Client: My antibody Fv covers a patch of helices and adjoining loops on a BON domain-containing protein from Rhizobium.

The target sequence is: MVFKERTFFGTDPGDVAADQPADLEARVADTLAAMRDIEASDVSVVSRGNTIVLSGFIGSPDEADRAVEAAKSVEGVNEVVNQLTIPEMRN

The starting design is: VH: EVQLVQSGAEVKKPGESLKISCKGSGYTSTFPYVHWVRQAPGQRLEWMGSISTDTGKPAYNQKFKDRFVFSLDTSVSTAYLQISSLKAEDTAVYYCARILDMSLRYWGQGTTVTVSS VL: DIQMTQSPSSVSASVGDRVTITCSASQGIRKLLNWYQQKPGKAPKLLIYHASRLQSGVPSRFSGSGSGTDFTLTISSLQPEDFATYYCQYSSISLGTFGGGTKLEIK

Predicted structure:
Amino acid sequence: MVFKERTFFGTDPGDVAADQPADLEARVADTLAAMRDIEASDVSVVSRGNTIVLSGFIGSPDEADRAVEAAKSVEGVNEVVNQLTIPEMRN
Amino acid sequence: EVQLVQSGAEVKKPGESLKISCKGSGYTSTFPYVHWVRQAPGQRLEWMGSISTDTGKPAYNQKFKDRFVFSLDTSVSTAYLQISSLKAEDTAVYYCARILDMSLRYWGQGTTVTVSS
Amino acid sequence: DIQMTQSPSSVSASVGDRVTITCSASQGIRKLLNWYQQKPGKAPKLLIYHASRLQSGVPSRFSGSGSGTDFTLTISSLQPEDFATYYCQYSSISLGTFGGGTKLEIK
Repeated sequence: MVFKERTFFGTDPGDVAADQPADLEARVADTLAAMRDIEASDVSVVSRGNTIVLSGFIGSPDEADRAVEAAKSVEGVNEVVNQLTIPEMRN
Repeated sequence: EVQLVQSGAEVKKPGESLKISCKGSGYTSTFPYVHWVRQAPGQRLEWMGSISTDTGKPAYNQKFKDRFVFSLDTSVSTAYLQISSLKAEDTAVYYCARILDMSLRYWGQGTTVTVSS
Repeated sequence: DIQMTQSPSSVSASVGDRVTITCSASQGIRKLLNWYQQKPGKAPKLLIYHASRLQSGVPSRFSGSGSGTDFTLTISSLQPEDFATYYCQYSSISLGTFGGGTKLEIK
């Protein structure tokens, strides 16, 4: 079950100031780029408030699912819209 | 404000079963997974596995693929760890935790399980 | 499967000392490395995530560094409350592998 609650708008007092909506795109993109089990170089991340839209290309449905899950795990993300395209593979 | 409250300590005999609950509350983002972590007395943290809060699909550490079952009850916002055919080696503290920013940000207080004859 | 090797297994230090703890991954994990502190009888507490990002409320004397396979946690000036066990963890969303822990003891 997923808890769909209002995302808080608060700055944690640590040394990270990445809690603004614009910074949300960068934090999600950084998270996707760090993952070992997806290729995110062709993924586009756009925030609309606390909603993340993922678009562009990814290698498989499993990778798309992992990308969506990773974006959902970023603090401040309420919803992820999956618009990723899986190009036809040569196998 | 995010809280994970686990069920109380358990004292069991070998061969019995138990079910630990982990109830979540508070305002927060979606938490796509609940993780389970074990710590035997004086030992290191052991990752047991996780369960997707979206699909209910578990992933188990190979060591814990037998006798350990993760589940969810969405009606009460609760994750469960069930252990069957208890052995003395199952004596440990069991933690639930929820992931945020690719890290285990929120932890339950732990459930102490003692298995002895 | 990713193995995490943490060293040293224990370290004795005095208040005010600089302490460095290391963690090595069996394969490259980029920056998917977290650090936790655990005191006896308590749940672990997140200190650092994404190798170097300090969690809210954690004192700035804690810092993390590294990428790929080799990572460090540094406490720049040890305080009495820092005597605890420290764990590194490789984390993906559905998976997590802990290092063996480093017990930091008073000298």

What holds the two together?

Consultant: The heavy chain, HC, lies against target E69, K72, S73 and E75, while the light chain, LC, gathers around target A34 and R36. Binder residues carry HC or LC, and numbering runs sequentially along each chain, without an antibody scheme. Every structure and effect on binding discussed here is computed, not measured.

Client: The first mutant has HC G to D at position 26, T to G at position 30 and D to E at position 101. How does it fare?

Consultant: It ranks far worse, with no reliable placement on the target. HC G26 and T30 make little or no contact, whereas HC D101 in CDR-H3 hydrogen-bonds to the backbone of target S73 and E75. A longer acid may fit poorly there, though the three mutations cannot be separated.

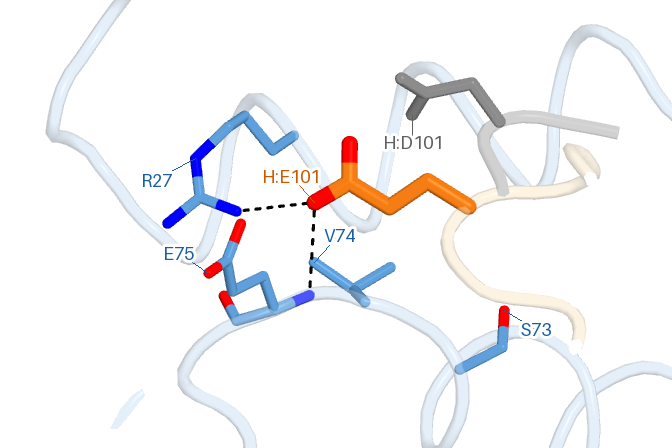
HC D to E at position 101 near target S73, V74 and E75, with the old side chain gray, the new one orange and target residues blue. Here and below, any dashes link polar atoms that lie close in one sampled model; a bond that most other predictions lack is treated as absent in the text.

Client: What about HC T to N at position 30 and R to F at position 105, with LC S to G at position 56?

Consultant: That is predicted to bind far worse, and its pose is uncertain. Phenylalanine cannot replace the salt bridge from HC R105 to target E75, a plausible cost, since the other two positions hardly engage the target. The starting design stays.

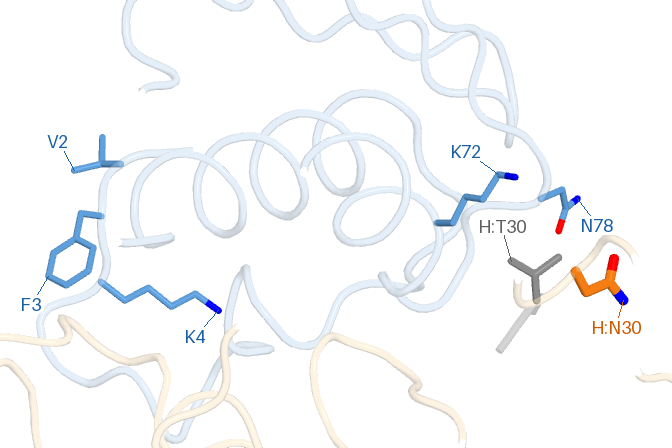
HC T to N at position 30, with target K72 and N78.

Client: And HC Y to F at position 33 with D to Y at position 54?

Consultant: This comes out ahead in the prediction and becomes the working design. HC F33 gives up a hydrogen bond to target E69 but still rests against it. In CDR-H2, HC Y54 trades a salt bridge with target K72 for packing along D65, V68 and E69. The binder shifts, and HC S52 now hydrogen-bonds to target E69. A ring may suit this acidic stretch better than another acid.

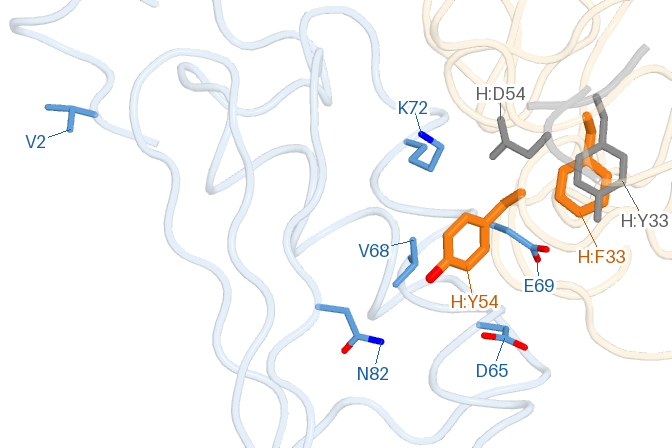
HC D to Y at position 54 and Y to F at position 33, with target D65, V68, E69 and K72.

Client: Next is HC F to W at position 33, with LC Y to A at position 49.

Consultant: The pair is computed to be unfavorable. HC W33 keeps the packing on target E69 and adds a hydrogen bond, while LC framework position 49 has no lasting target contact either way. The contacts don't explain the decline.

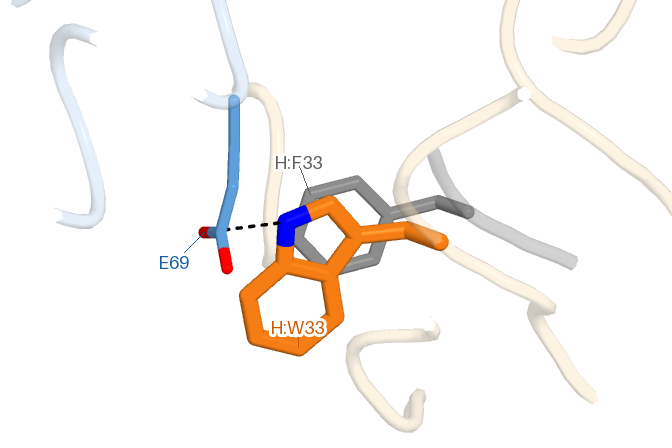
HC F to W at position 33 beside target E69.

Client: What happens with LC R to V at position 30 and S to R at position 52?

Consultant: Predicted binding is about unchanged, so neither is kept. LC R30 in CDR-L1 hydrogen-bonds to the backbone of target A33 and M35, whereas valine only grazes A34. LC R52 stays out of the interface. New packing of LC I2 against target R36 may offset some of the loss.

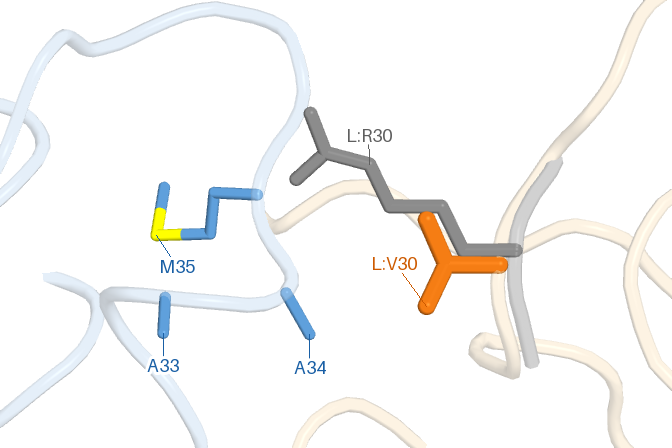
LC R to V at position 30, with target A33, A34 and M35.

Client: How about HC R to Y at position 105 and LC R to E at position 30?

Consultant: They come out far behind in the prediction, without a dependable pose. Tyrosine cannot form a salt bridge with target E75, and glutamate cannot donate arginine's hydrogen bonds to the target backbone. Either could contribute.

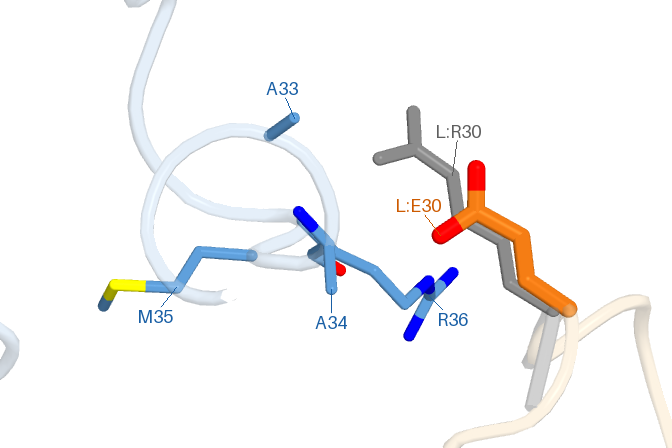
LC R to E at position 30, overlaid on the earlier pose near target A33, M35 and R36.

Client: And LC L to A at position 32 with S to N at position 91?

Consultant: These are predicted to improve binding, and both are carried forward. LC L32 packs against target A34 and R36, while alanine merely brushes A34. LC position 91 has no steady contact before or after. Some contacts fade elsewhere, but HC K57 gains a salt bridge to target D62 and HC M102 reaches target A70. The smaller side chain may let the binder settle differently.

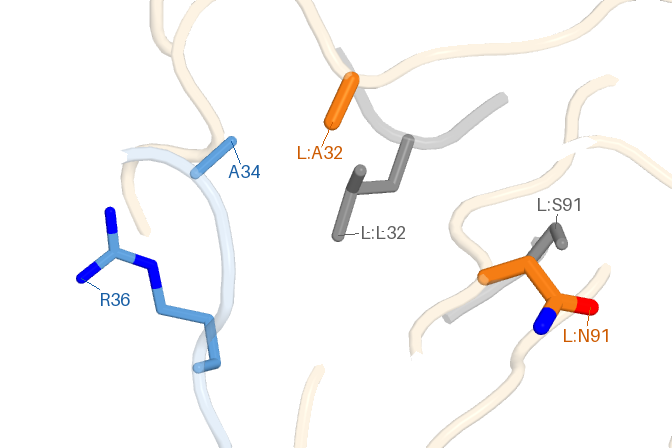
LC L to A at position 32 and S to N at position 91, with target A34 and R36.

Client: What of HC D to S at position 101, with LC K to R at position 31?

Consultant: It ranks far worse and cannot be placed with confidence. LC K31 has no regular target partner, so suspicion falls on HC position 101, where serine may be too short to hold the contacts with target V74 and E75.

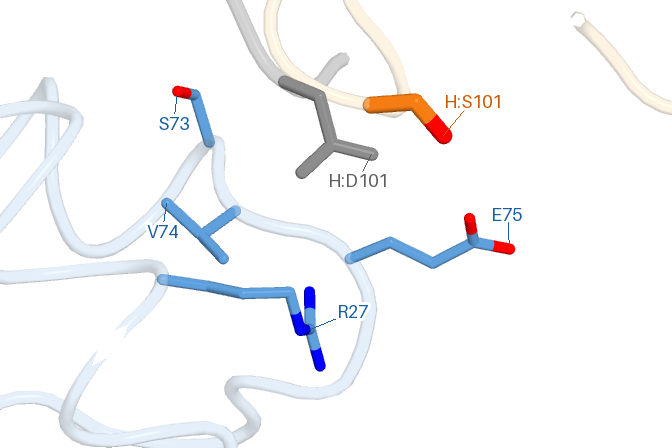
HC D to S at position 101, overlaid on the earlier pose near target S73, V74 and E75.

Client: Suppose HC takes F to R at position 33, I to L at position 99 and D to N at position 101.

Consultant: That comes out about level in the prediction, and the working design stays. HC R33 adds a salt bridge to target E69, and HC L99 packs against target S73. HC N101 keeps the backbone hydrogen bonds without putting a negative charge beside target E75. However, the salt bridges from HC K57 to target D62 and HC R105 to target E75 disappear, perhaps cancelling the gains.

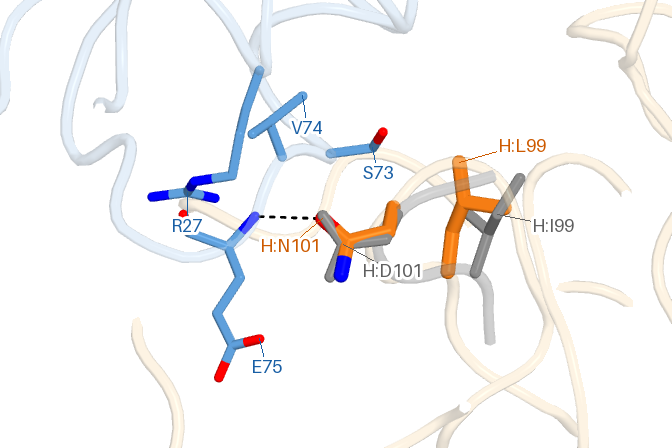
HC D to N at position 101 and I to L at position 99, with target S73, V74 and E75.

Client: And HC F to R at position 33, T to G at position 55 and D to N at position 101?

Consultant: This mutant is predicted to bind better and becomes the working design. HC R33 again pairs with target E69, and HC N101 again removes the like charge near target E75. HC G55 gives up only a glancing touch on target E69. As the pose shifts, HC I99 packs against target S73 and HC M102 engages target M35 and S73, though HC R105 loses its salt bridge. The edge over the previous mutant could come from the glycine, from keeping isoleucine, or both.

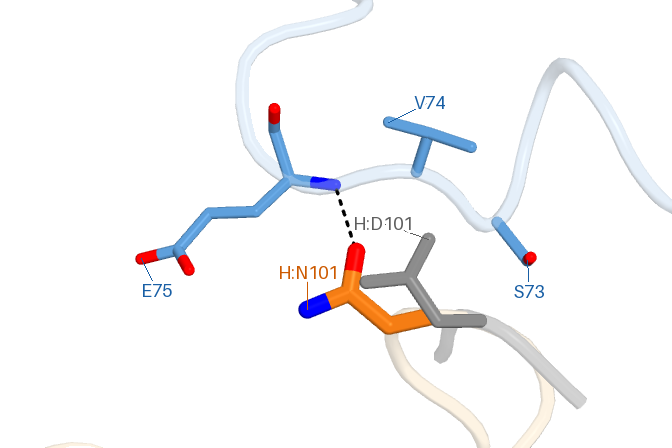
HC D to N at position 101 near target S73, V74 and E75, with the old binder overlaid on the new pose.

Client: What about HC I to L at position 99 with LC A to L at position 32?

Consultant: Together they are predicted to impair binding greatly. HC L99 only skims target S73, and LC L32 packs against target A34 but loses alanine's backbone hydrogen bond to it. The binder moves, and HC M102 leaves target M35. This pose seems sensitive to side-chain shape at one or both sites.

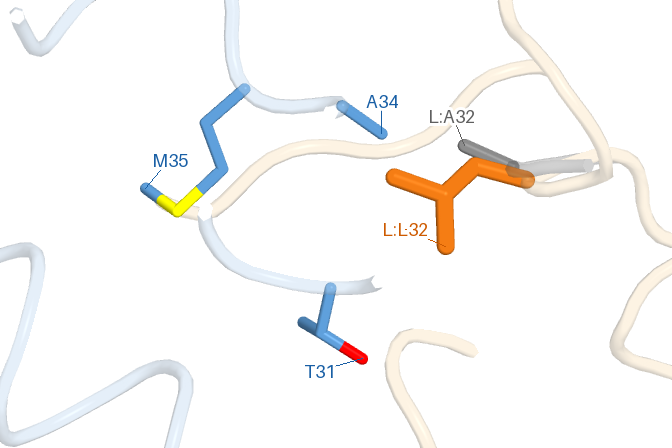
LC A to L at position 32 near target T31, A34 and M35, with the old binder overlaid on the new pose.

Client: Next, HC N to S at position 101 and LC R to N at position 30.

Consultant: That ranks far worse, with no trustworthy pose. LC R30 now hydrogen-bonds to the backbone of target M35 and I38 and forms a salt bridge with E39. Asparagine lacks its reach and charge. Serine at HC position 101 may also fall short of the target E75 backbone.

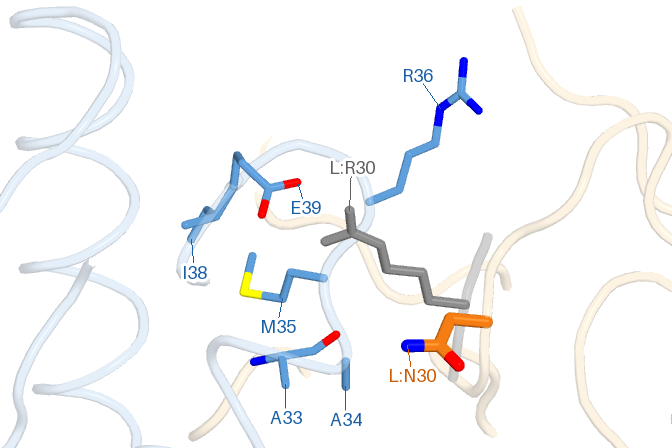
LC R to N at position 30, overlaid on the earlier pose near target M35, I38 and E39.

Client: How does HC G to N at position 55 do with LC I to V at position 93?

Consultant: It comes out behind in the prediction. LC V93 in CDR-L3 keeps the packing on target R66 and E69 and adds a backbone hydrogen bond to D37. HC N55 finds no target partner, while neighboring HC Y54 loses its packing on target E69. Glycine may allow a loop shape that seats that tyrosine.

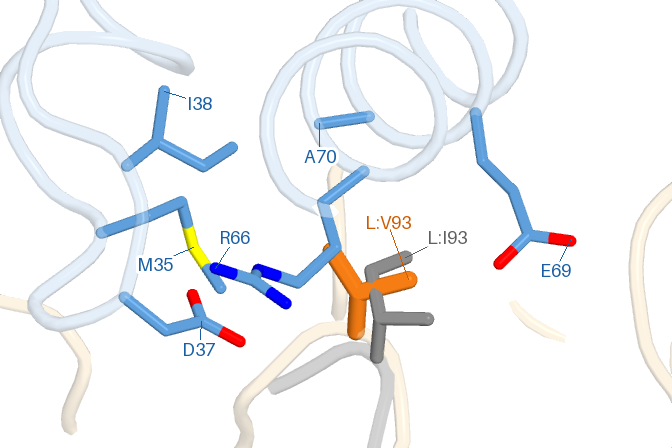
LC I to V at position 93, with target D37, R66 and E69.

Client: And HC R to Y at position 33 and I to V at position 99, plus LC S to N at position 56?

Consultant: The set is computed to be strongly unfavorable. The pose shifts, HC Y33 loses the salt bridge and scarcely meets target E69, and the shorter HC V99 hardly reaches target S73. LC position 56 stays clear of the target, so the HC mutations are the likelier cause.

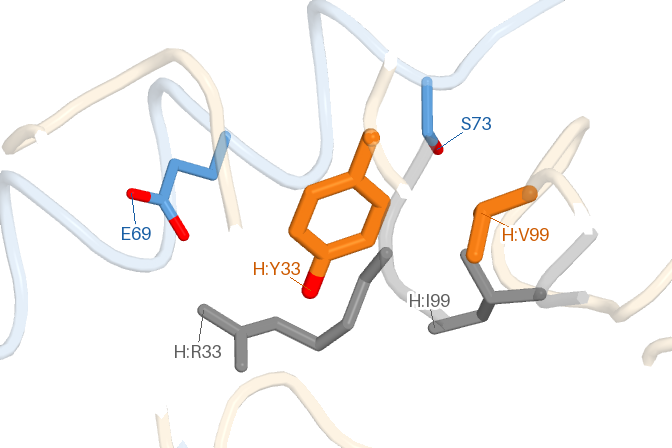
HC R to Y at position 33 and I to V at position 99, with target E69 and S73.

Client: What if LC takes G to E at position 28, R to Y at position 30 and A to F at position 32?

Consultant: It is predicted to bind far worse. LC E28 retains the backbone hydrogen bond to target R36, but LC Y30 offers only packing in place of arginine's polar contacts. LC F32 lies on target D30, T31 and A34 without the backbone bond to A34. The added bulk may displace the binder, since HC I99 and M102 lose contacts with target S73.

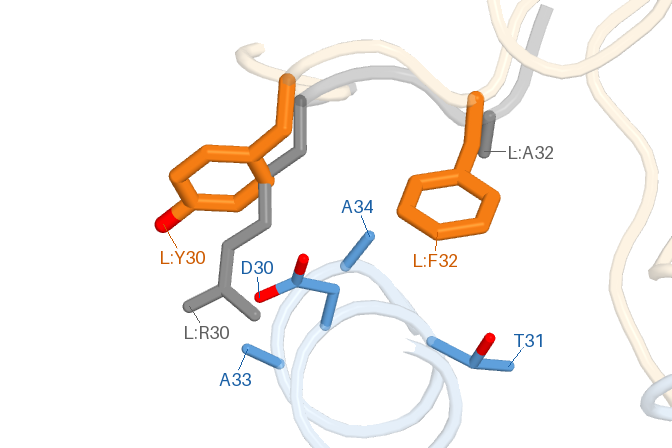
LC R to Y at position 30 and A to F at position 32 near target D30, T31, A33 and A34, with the old binder overlaid on the new pose.

Client: And HC R to Y at position 33 with LC A to Y at position 32?

Consultant: This comes out far behind in the prediction. LC Y32 hydrogen-bonds to target D30 and T31, but the backbone bond to A34 goes, as does the salt bridge from HC position 33 to target E69. In the shifted pose, CDR-H3 loses contacts with target A70 and S73. The local gains apparently cannot repay those losses.

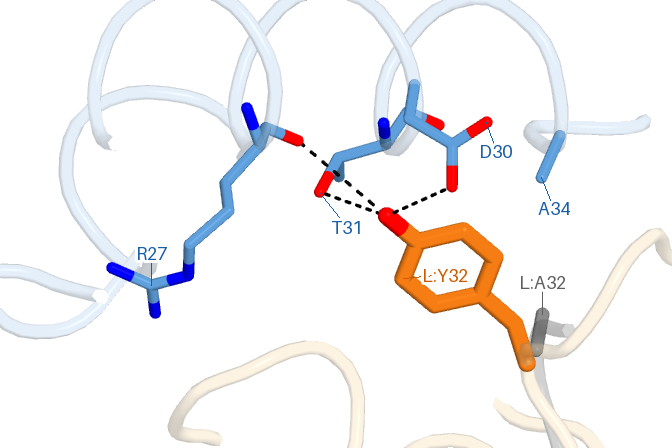
LC A to Y at position 32 near target D30, T31 and A34, with the old binder overlaid on the new pose.

Client: What about HC R to H at position 33 and Y to K at position 54?

Consultant: They are predicted to impair binding severely, leaving the placement unresolved. Histidine is shorter and mostly neutral, so probably a poor partner for target E69, and lysine lacks the ring that rests on target E69 and K72.

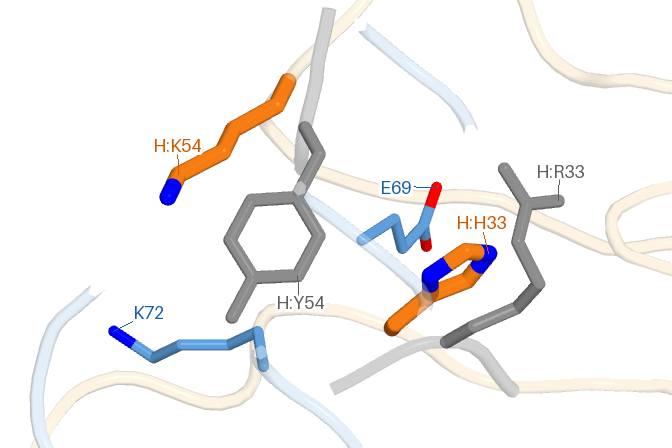
HC Y to K at position 54 and R to H at position 33, overlaid on the earlier pose near target E69 and K72.

Client: And HC Y to N at position 54 with N to D at position 101?

Consultant: That ranks worse. HC N54 loses the packing on target E69 and K72. HC D101 keeps the backbone hydrogen bonds but returns a negative charge beside target E75, and the binder shifts, drawing HC I99 off target S73. Both mutations may contribute.

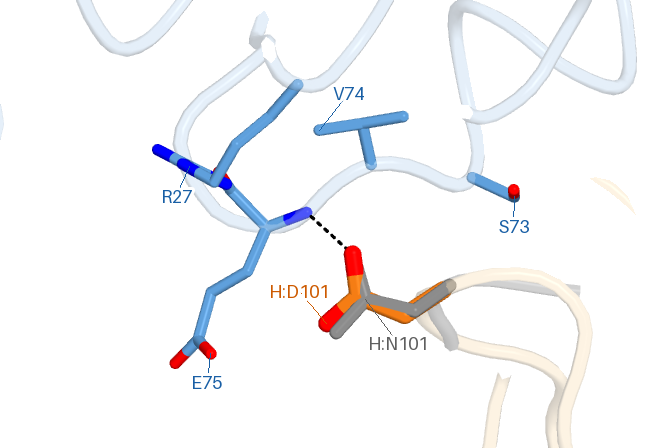
HC N to D at position 101, with target S73, V74 and E75.

Client: Which design is best overall?

Consultant: The working design, carrying HC R33, Y54, G55 and N101 with LC A32 and N91. It ranks far better than the start, and its interface is predicted with confidence.

Its sequence is: VH: EVQLVQSGAEVKKPGESLKISCKGSGYTSTFPRVHWVRQAPGQRLEWMGSISTYGGKPAYNQKFKDRFVFSLDTSVSTAYLQISSLKAEDTAVYYCARILNMSLRYWGQGTTVTVSS VL: DIQMTQSPSSVSASVGDRVTITCSASQGIRKALNWYQQKPGKAPKLLIYHASRLQSGVPSRFSGSGSGTDFTLTISSLQPEDFATYYCQYNSISLGTFGGGTKLEIK

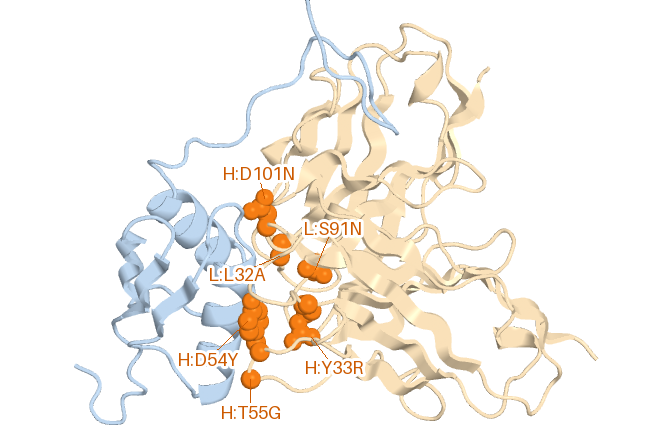
The whole final complex, with the target pale blue, the binder pale orange and side chains that differ from the start as orange spheres.

Client: So what does this target want from a binder?

Consultant: The mutations come in groups, so individual preferences are inferences. Around target E69, the predictions favor arginine at HC position 33 for a salt bridge, serine at HC position 52 for a hydrogen bond, and tyrosine at HC position 54 followed by glycine. Along target S73 and E75, they favor neutral, hydrogen-bonding asparagine at HC position 101, amid hydrophobic HC I99, L100 and M102.

Near target A34 through E39, they favor a small alanine at LC position 32, which seems to let the backbones meet. Long, positive LC R30 suits the final pose, although an earlier design tolerates valine there. LC I2, Q27, G28 and Y90 surround target R36.

The predictions go against mutants with bulk at LC position 32, serine or an acid at HC position 101, or no ring at HC position 54. They also disfavor those with an aromatic replacing HC R105, even though the best design does without its salt bridge.